User: My target is Sigma-70 region 2 from Sphingobacterium nematocida.

Target sequence: MIVKTNMPTTIDTYWDKFLNGDKFAFEQIYRSLVPQLYEYGMRHYKDETLVRDAIQDVFVKFWESRAKLKNITSPKHYLLVAMKKRP

Starting minibinder: DDDDEAERAYELASQFMAAVREDDRELAEEVAREAARTLSRRARRMMRFFARNYFGTMARIGGGEDLERRFEEYEDLFERYQ

This is the structural model for those sequences.
């Protein structure tokens, strides 16, 4: 067994499958990031309905754009920037 | 700590989502009762948010419309155990 001294994140584990359209991989990535997006959204929108819409919109766009995302370095940062660009 | 409550709410939301996926209303009810017993009102609101947001997202990317409808049928459990 090749020794892995660093534990891969959920995103590391599922990234390639996500890029290839695997919805289970997308679910795992979603689950790993949504708490942080929620905290950001509630701090900045102060309206849970707006936060819900914003998070859904950025994750749908993330899914739809996945073929263009193979070279990003931080999916978390990408999604947070997308959240910031929304009203 | 608020971060610990958010993590707990997320974990119970994941259990609730799994119960919906398996169409196991009895398990979903057990999870809802556990949430009412162990989470603050704010954390239970977060739990419901996480689950609803997930199924709404899956329905929008396609193939999750039946699960979103099932979640909506299960969602009364959050009202029952407030």
């Amino acid at each position: 067994m090749i020794v892995k001294t660093n534990m891969p994140t959920t995103i590391d584990t599922y990234w390639d499958k996500f890029l290839n359209g695997d919805k289970f991989a997308f679910e795992q990535i979603y689950r790993s990031l949504v708490p942080q997006l929620y905290e950001y959204g509630m701090r900045h929108y102060k309206d849970e309905t707006l936060v819900r819409d914003a998070i859904q919109d950025v994750f749908v766009k993330f899914w739809e754009s996945r073929a263009k995302l193979k070279n990003i370095t931080s999916p978390k940062h990408y999604l947070l920037v997308a959240m910031k660009k929304r009203p | 700590d608020d971060d610990d409550e958010a993590e707990r709410a997320y974990e119970l939301a994941s259990q609730f989502m799994a119960a919906v996926r398996e169409d196991d209303r009895e398990l979903a009810e057990e999870v809802a009762r556990e949430a009412a017993r162990t989470l603050s009102r704010r954390a239970r609101r977060m739990m419901r948010f996480f689950a609803r947001n997930y199924f709404g997202t899956m329905a929008r990317i396609g193939g999750g419309e039946d699960l979103e409808r099932r979640f909506e049928e299960y969602e009364d459990l959050f009202e029952r155990y407030q």

How does this design sit on the target?

Reply: All structures here are models, and the binding outcomes are predicted from them rather than measured. The binder's third helix lies against a helical face of the target. Binder Phe49 and Phe50 meet target Tyr38, binder Asn53 and Tyr54 meet target Tyr30, and binder Thr57, Met58 and Ile61 gather around target Phe26. The binder's first helix adds contacts with target Glu27, Arg31, Val34 and Pro35.

User: Do M17L, I61E and G62E leave the target bound more firmly than the starting design does?

Reply: No, far less firmly in the prediction. Originally, binder Met17 touches target Arg31, binder Ile61 nestles against target Lys23, Phe26, Val60 and Trp63, and the binder's Gly62 backbone hydrogen-bonds to target Lys23. The variant cannot be placed reliably. A charge facing that largely hydrophobic patch is one plausible cause.

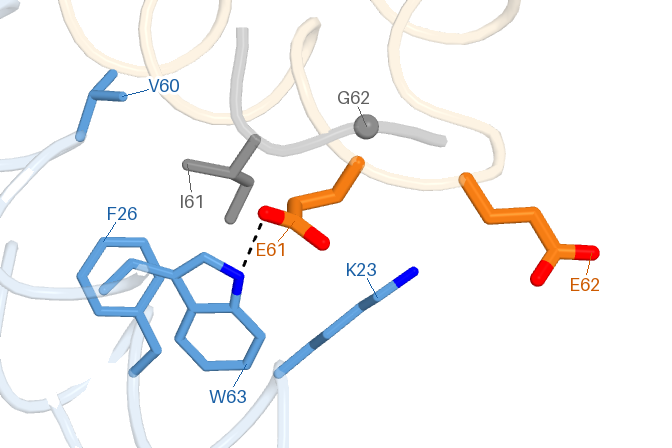
I61E and G62E near target Lys23, Phe26, Val60 and Trp63, with old side chains gray, new ones orange and target residues blue. These views use one predicted model apiece and draw its polar contacts as dashes; some don't hold up in repeat predictions, and the text doesn't count them.

User: Is the F49A, F50W, N53Q variant worth synthesizing for tighter binding?

Reply: Probably not; predicted binding looks unchanged. Binder Ala49 retains only target Arg52, binder Trp50 loses target Pro35, and binder Gln53 preserves the hydrogen bond to target Tyr30. A new salt bridge from binder Arg42 to target Glu48 may help offset the lost packing.

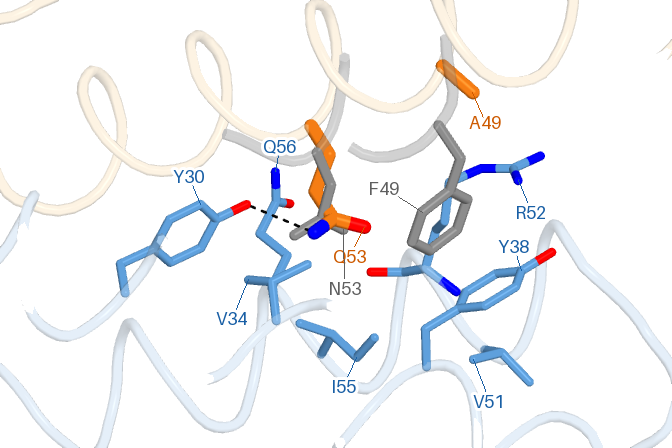
N53Q and F49A beside target Tyr30, Tyr38, Arg52 and Ile55.

User: How does binding shift, if at all, with R45M, Y54F and R60W?

Reply: It shifts sharply downward in the model, with no dependable placement. The mutations remove binder Tyr54's hydroxyl, which bonds to target Glu27, and binder Arg60's charge, which pairs with target Asp57. They also replace binder Arg45 beside target Glu48. This variant cannot separate those effects.

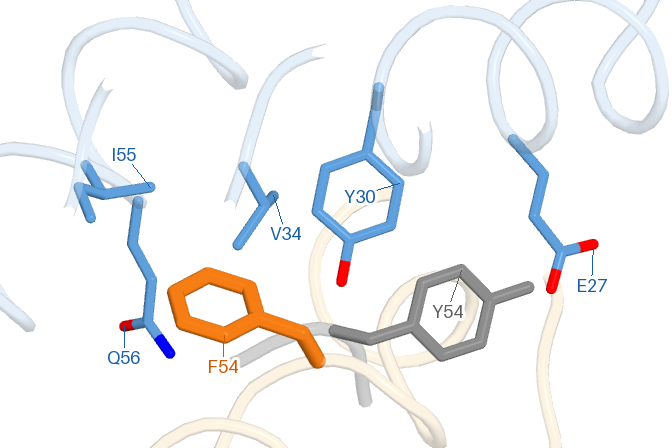
Y54F beside target Glu27 and Tyr30.

User: Do F49H, R52L and M58V disrupt association with the target?

Reply: Yes, association is predicted to suffer. Binder His49 loses the phenylalanine's contacts with target Val51 and Ile55, and binder Val58 no longer reaches target Phe26. Binder Leu52 removes a positive charge near target Arg52, but the lost hydrophobic packing may outweigh that relief.

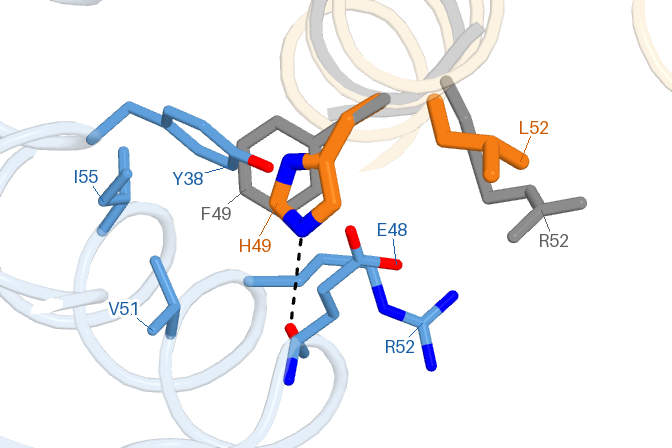
F49H and R52L near target Tyr38, Val51, Arg52 and Ile55.

User: Rate Y54I, G56L and I61F as a modification to binding.

Reply: Very harmful, according to the prediction. Binder Tyr54's ring leaves target Glu27 and Tyr30, while bulk is added near target Gln56 and at the target patch around Phe26 and Trp63. Crowding is possible, but the modelled arrangement is too uncertain to show it.

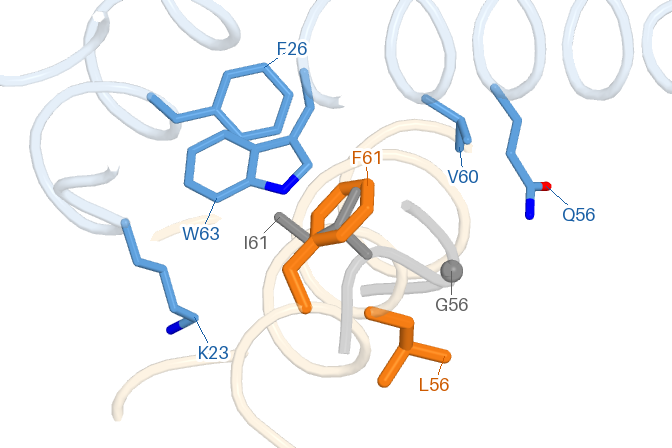
I61F and G56L near target Phe26, Gln56, Val60 and Trp63.

User: With T57I, is binding tightened or loosened?

Reply: Tightened, by the look of the model. Binder Thr57 touches only target Phe26, whereas isoleucine also reaches target Tyr30, Gln56 and Phe59. Trading a hydroxyl for more hydrocarbon probably fills this aromatic hollow better. Binder Asn53 also switches its hydrogen bonding to target Gln56. This becomes the running best.

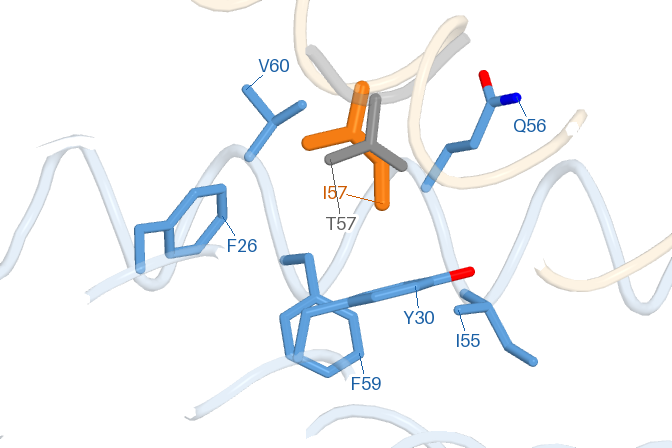
T57I among target Phe26, Tyr30, Gln56 and Phe59.

User: I'm curious whether M17K, N53E, Y54N and M58D hold the target more firmly than the running best.

Reply: No, far less firmly, as computed. Binder Asn54 only grazes target Glu27 and Tyr30, binder Asp58 leaves target Lys23 and Phe26, and binder Lys17 hardly meets target Glu27, which also loses its salt bridge to binder Arg21. Binder Glu53 stays engaged, but the other polar replacements seem to strip away useful packing.

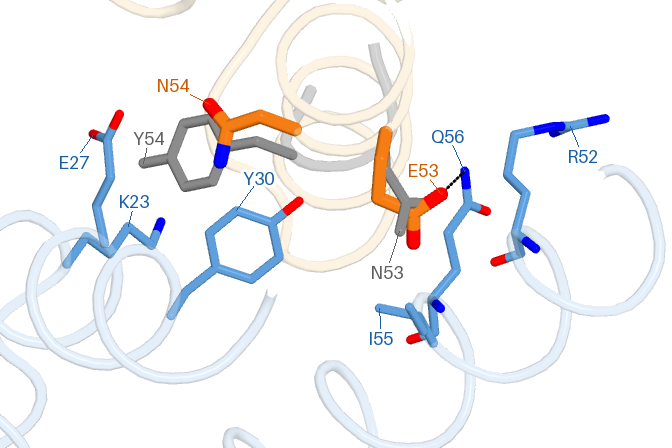
N53E and Y54N near target Glu27, Tyr30 and Gln56.

User: Is the Y10W, R21W, I57V variant worth making if I want tighter binding?

Reply: No, it is expected to bind worse. Binder Trp10 adds contacts with target Arg31 and Val34, but binder Trp21 forfeits the salt bridge to target Glu27, and the shorter binder Val57 misses target Tyr30. Either loss could matter.

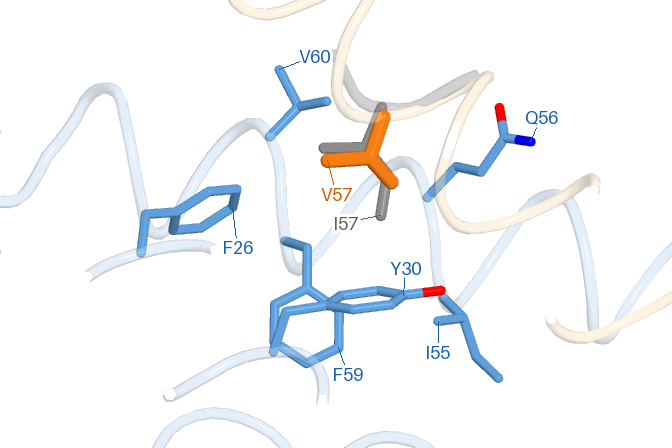
I57V among target Phe26, Tyr30, Gln56 and Phe59.

User: Can you tell me how binding shifts, if at all, with R60W alone?

Reply: It shifts downward in the prediction. Binder Trp60 still rests on target Val60 but cannot form arginine's salt bridge with target Asp57. That suggests the charge pair is useful, although binder Asn53 also rearranges its hydrogen bonds.

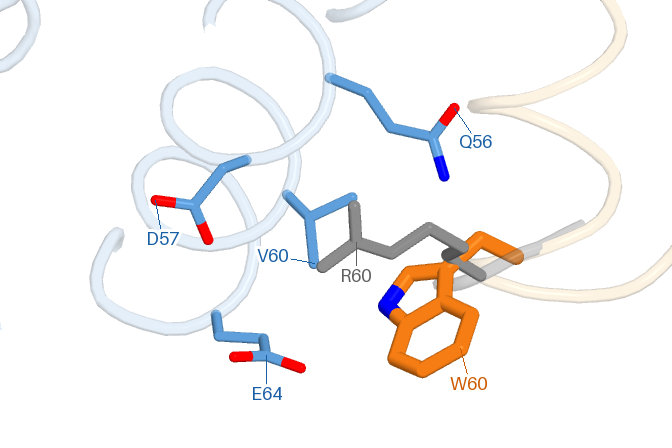
R60W beside target Asp57 and Val60.

User: Do Y10F, R45K and I57Y disrupt the association?

Reply: Yes, severely, the model suggests. Binder Tyr57 keeps target Phe26 and Tyr30 but loses target Gln56 and Phe59, so its rigid ring may fit the hollow poorly. Binder Lys45 scarcely reaches target Glu48, while binder Phe10 gains target Arg31 and Val34.

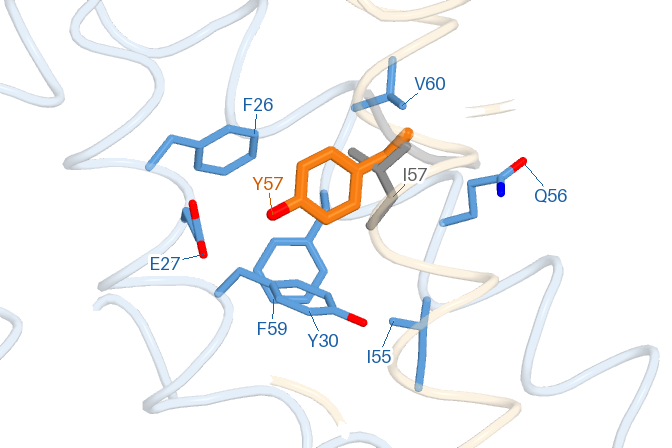
I57Y among target Phe26, Tyr30, Gln56 and Phe59.

User: How would you rate Y10V, M46R and E68L?

Reply: Beneficial for predicted binding. Binder Val10 keeps target Pro35 and adds target Arg31, binder Arg46 lies against target Tyr38 as methionine does, and binder position 68 stays off the interface. These modest changes don't clearly explain the gain. All three mutations join T57I in the running best.

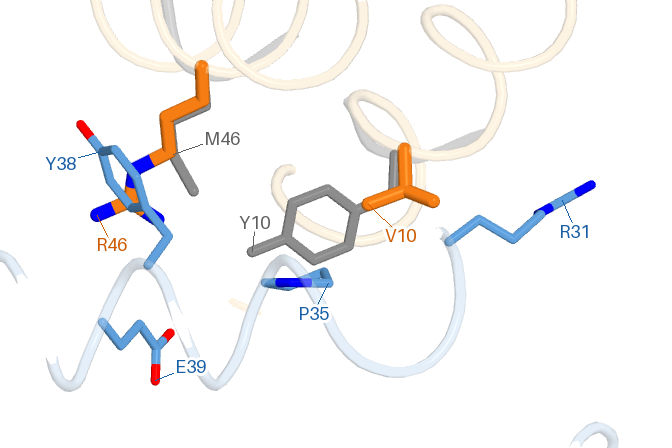
Y10V and M46R near target Arg31, Pro35 and Tyr38.

User: With E11K, S14R, R45H and I57M, is binding tightened or loosened?

Reply: Greatly loosened, going by the model. Target Arg31 loses a salt bridge from binder Glu11 and a hydrogen bond from binder Ser14, and now faces binder Arg14, which probably repels it. Binder Met57 also drops target Gln56. A hydrogen bond from binder His45 to target Glu48 apparently cannot compensate.

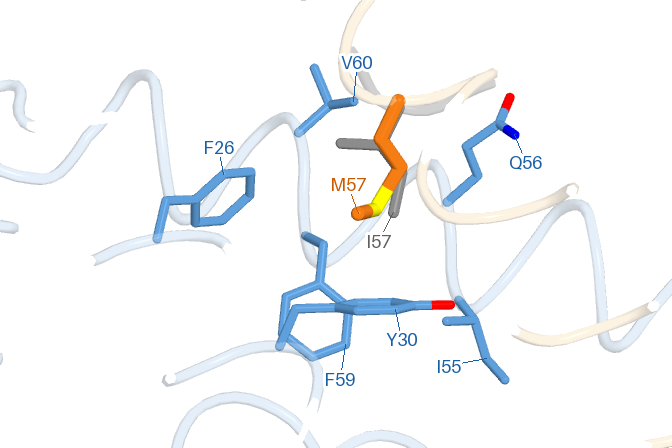
I57M among target Phe26, Tyr30, Gln56 and Phe59.

User: Does Y54F alone leave the target more firmly bound than the running best does?

Reply: No, about as firmly, by prediction. Binder Phe54 loses the hydrogen bond to target Glu27 but keeps its packing on target Glu27 and Tyr30 and its backbone bond to the latter. The ring seems to matter more than the hydroxyl. The running best keeps tyrosine.

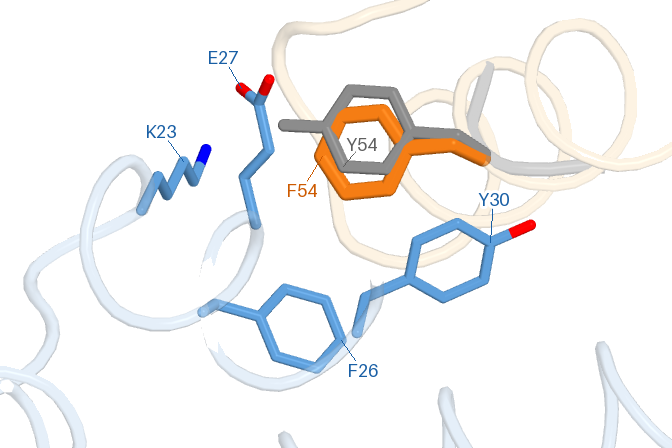
Y54F near target Phe26, Glu27 and Tyr30.

User: For tighter binding, is the D1N, S14G, N53T, D66E variant worth synthesizing?

Reply: Yes, likely worth it, since predicted binding improves. Binder Thr53 trades asparagine's hydrogen bonds for packing against target Tyr30 and Ile55, still touching target Arg52. Its methyl group may suit that partly hydrophobic spot. Binder Gly14 gives up a hydrogen bond to target Arg31, and binder positions 1 and 66 make no lasting contact. No mutation can be credited alone, and all four carry forward.

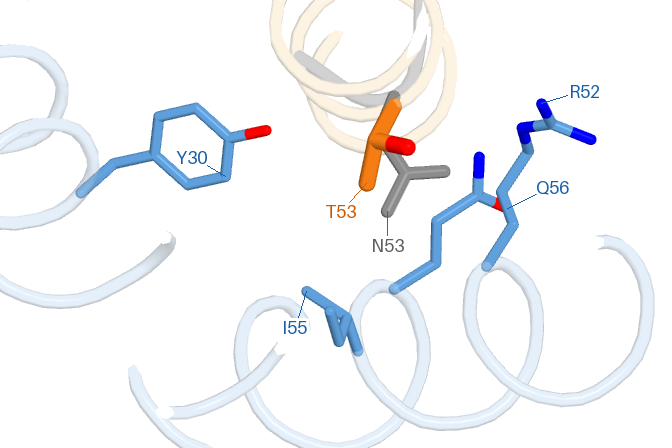
N53T beside target Tyr30, Arg52, Ile55 and Gln56.

User: Which way does binding shift with M17H, if at all?

Reply: Downward, as modelled. Like methionine, binder His17 touches target Glu27 and Arg31, and it adds a hydrogen bond to the glutamate. The contacts don't explain the decline, though partly burying a polar ring can cost more than a hydrogen bond repays.

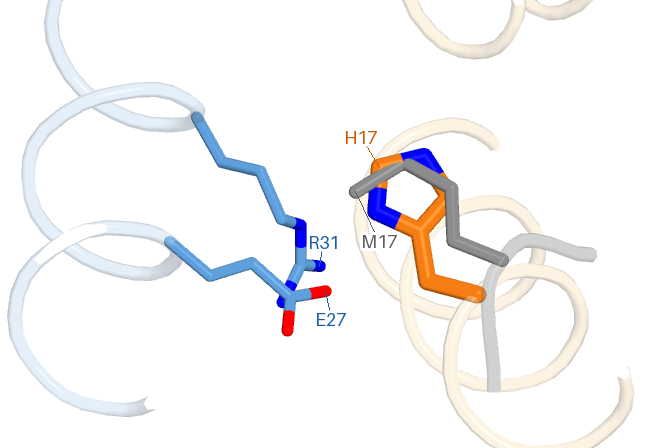
M17H beside target Glu27 and Arg31.

User: Do R46E, F49T and T53W disrupt the binder's association?

Reply: Yes, the computed association weakens. Binder Glu46 only brushes target Tyr38, and binder Thr49 disengages. Binder Trp53 takes over the phenylalanine's target partners, Tyr38, Glu48, Val51, Arg52 and Ile55, but abandons target Tyr30. Covering that patch from another position may be an incomplete substitute.

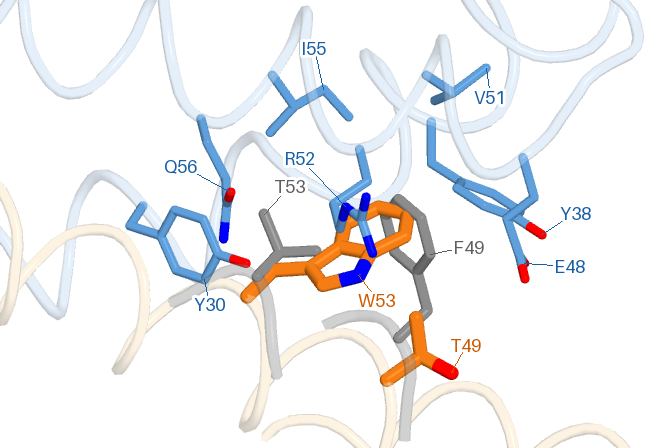
T53W and F49T near target Tyr30, Tyr38, Val51 and Ile55.

User: Rate D3P as a modification to binding.

Reply: Neutral, most likely, given the prediction. Neither residue at binder position 3 holds a target contact, and proline is often tolerated at the start of a helix. The running best stays.

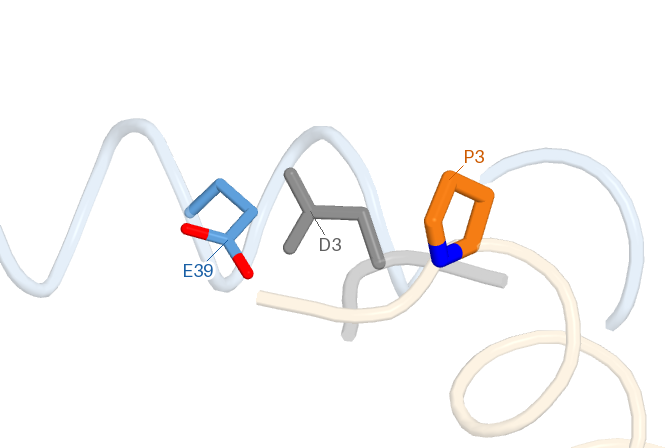
D3P with target Glu39.

User: Do A6F, R46I, F49K and I61L tighten or loosen binding?

Reply: They are predicted to loosen it. Binder Lys49 gains a salt bridge to target Glu48 but loses target Val51, Arg52 and Ile55. Binder Ile46 leaves target Tyr38, and binder Leu61 leaves target Lys23. Although binder Phe6 reaches target Pro35, the lost packing plausibly dominates.

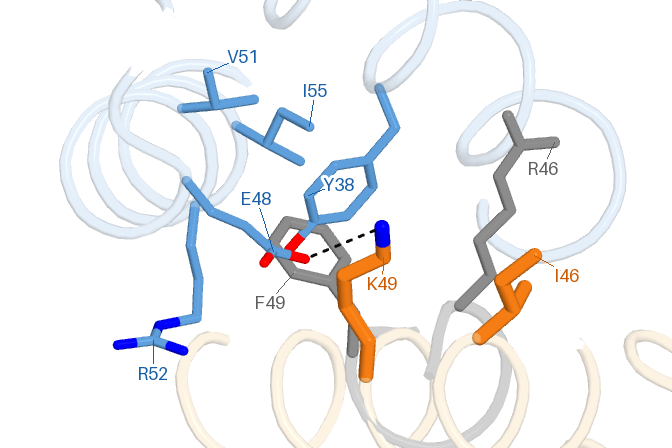
F49K and R46I near target Tyr38, Glu48, Val51 and Ile55.

User: I'm curious whether F50Y holds the target more firmly than the running best.

Reply: No, about as firmly in the model. Binder Tyr50 keeps the packing on target Val34, Pro35 and Tyr38 and the backbone bond to target Tyr30. Its hydroxyl finds no target partner, and the mutation is not kept.

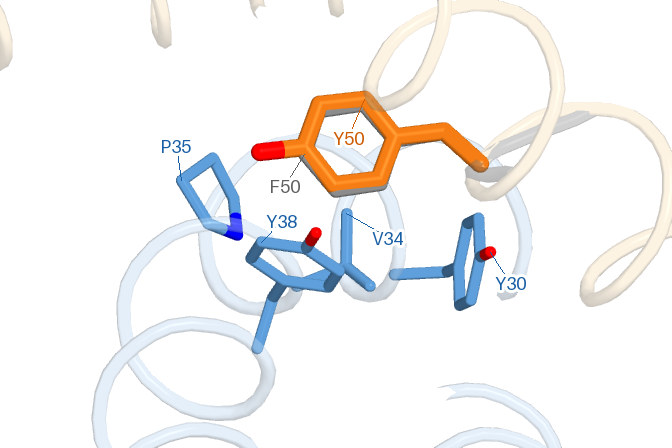
F50Y beside target Tyr30, Val34, Pro35 and Tyr38.

User: Which design is best overall?

Reply: The one carrying D1N, Y10V, S14G, M46R, N53T, T57I, D66E and E68L. It is predicted to bind far better than the start, with a confidently modelled interface.

Final sequence: NDDDEAERAVELAGQFMAAVREDDRELAEEVAREAARTLSRRARRRMRFFARTYFGIMARIGGGEELLRRFEEYEDLFERYQ

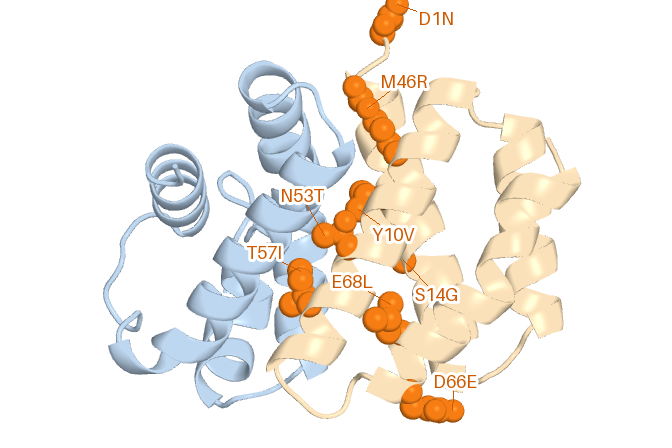
The whole final complex, with the target pale blue, the binder pale orange and side chains that differ from the start as orange spheres.

User: What does this target want from a binder?

Reply: The predictions favor a helix with well-fitted hydrophobic side chains, flanked by complementary charges. The clearest gain is isoleucine at binder position 57, against target Phe26, Tyr30 and Phe59. Single mutations also support binder Arg60 opposite target Asp57, and binder Met17 over histidine. Binder positions 50 and 54 each accept phenylalanine or tyrosine.

Evidence from combined mutations is less direct. It favors compact threonine at binder position 53, binder Ile61 against target Phe26, Val60 and Trp63, and binder Arg21 opposite target Glu27. Binder Phe49 covers the target patch around Tyr38 and Ile55, though one variant with alanine there holds level.

The predictions argue against acidic residues at binder positions 58 and 61, positive charge beside target Arg31, and losing the ring at binder position 54. They also caution against sacrificing packing merely to add a hydrogen bond or salt bridge.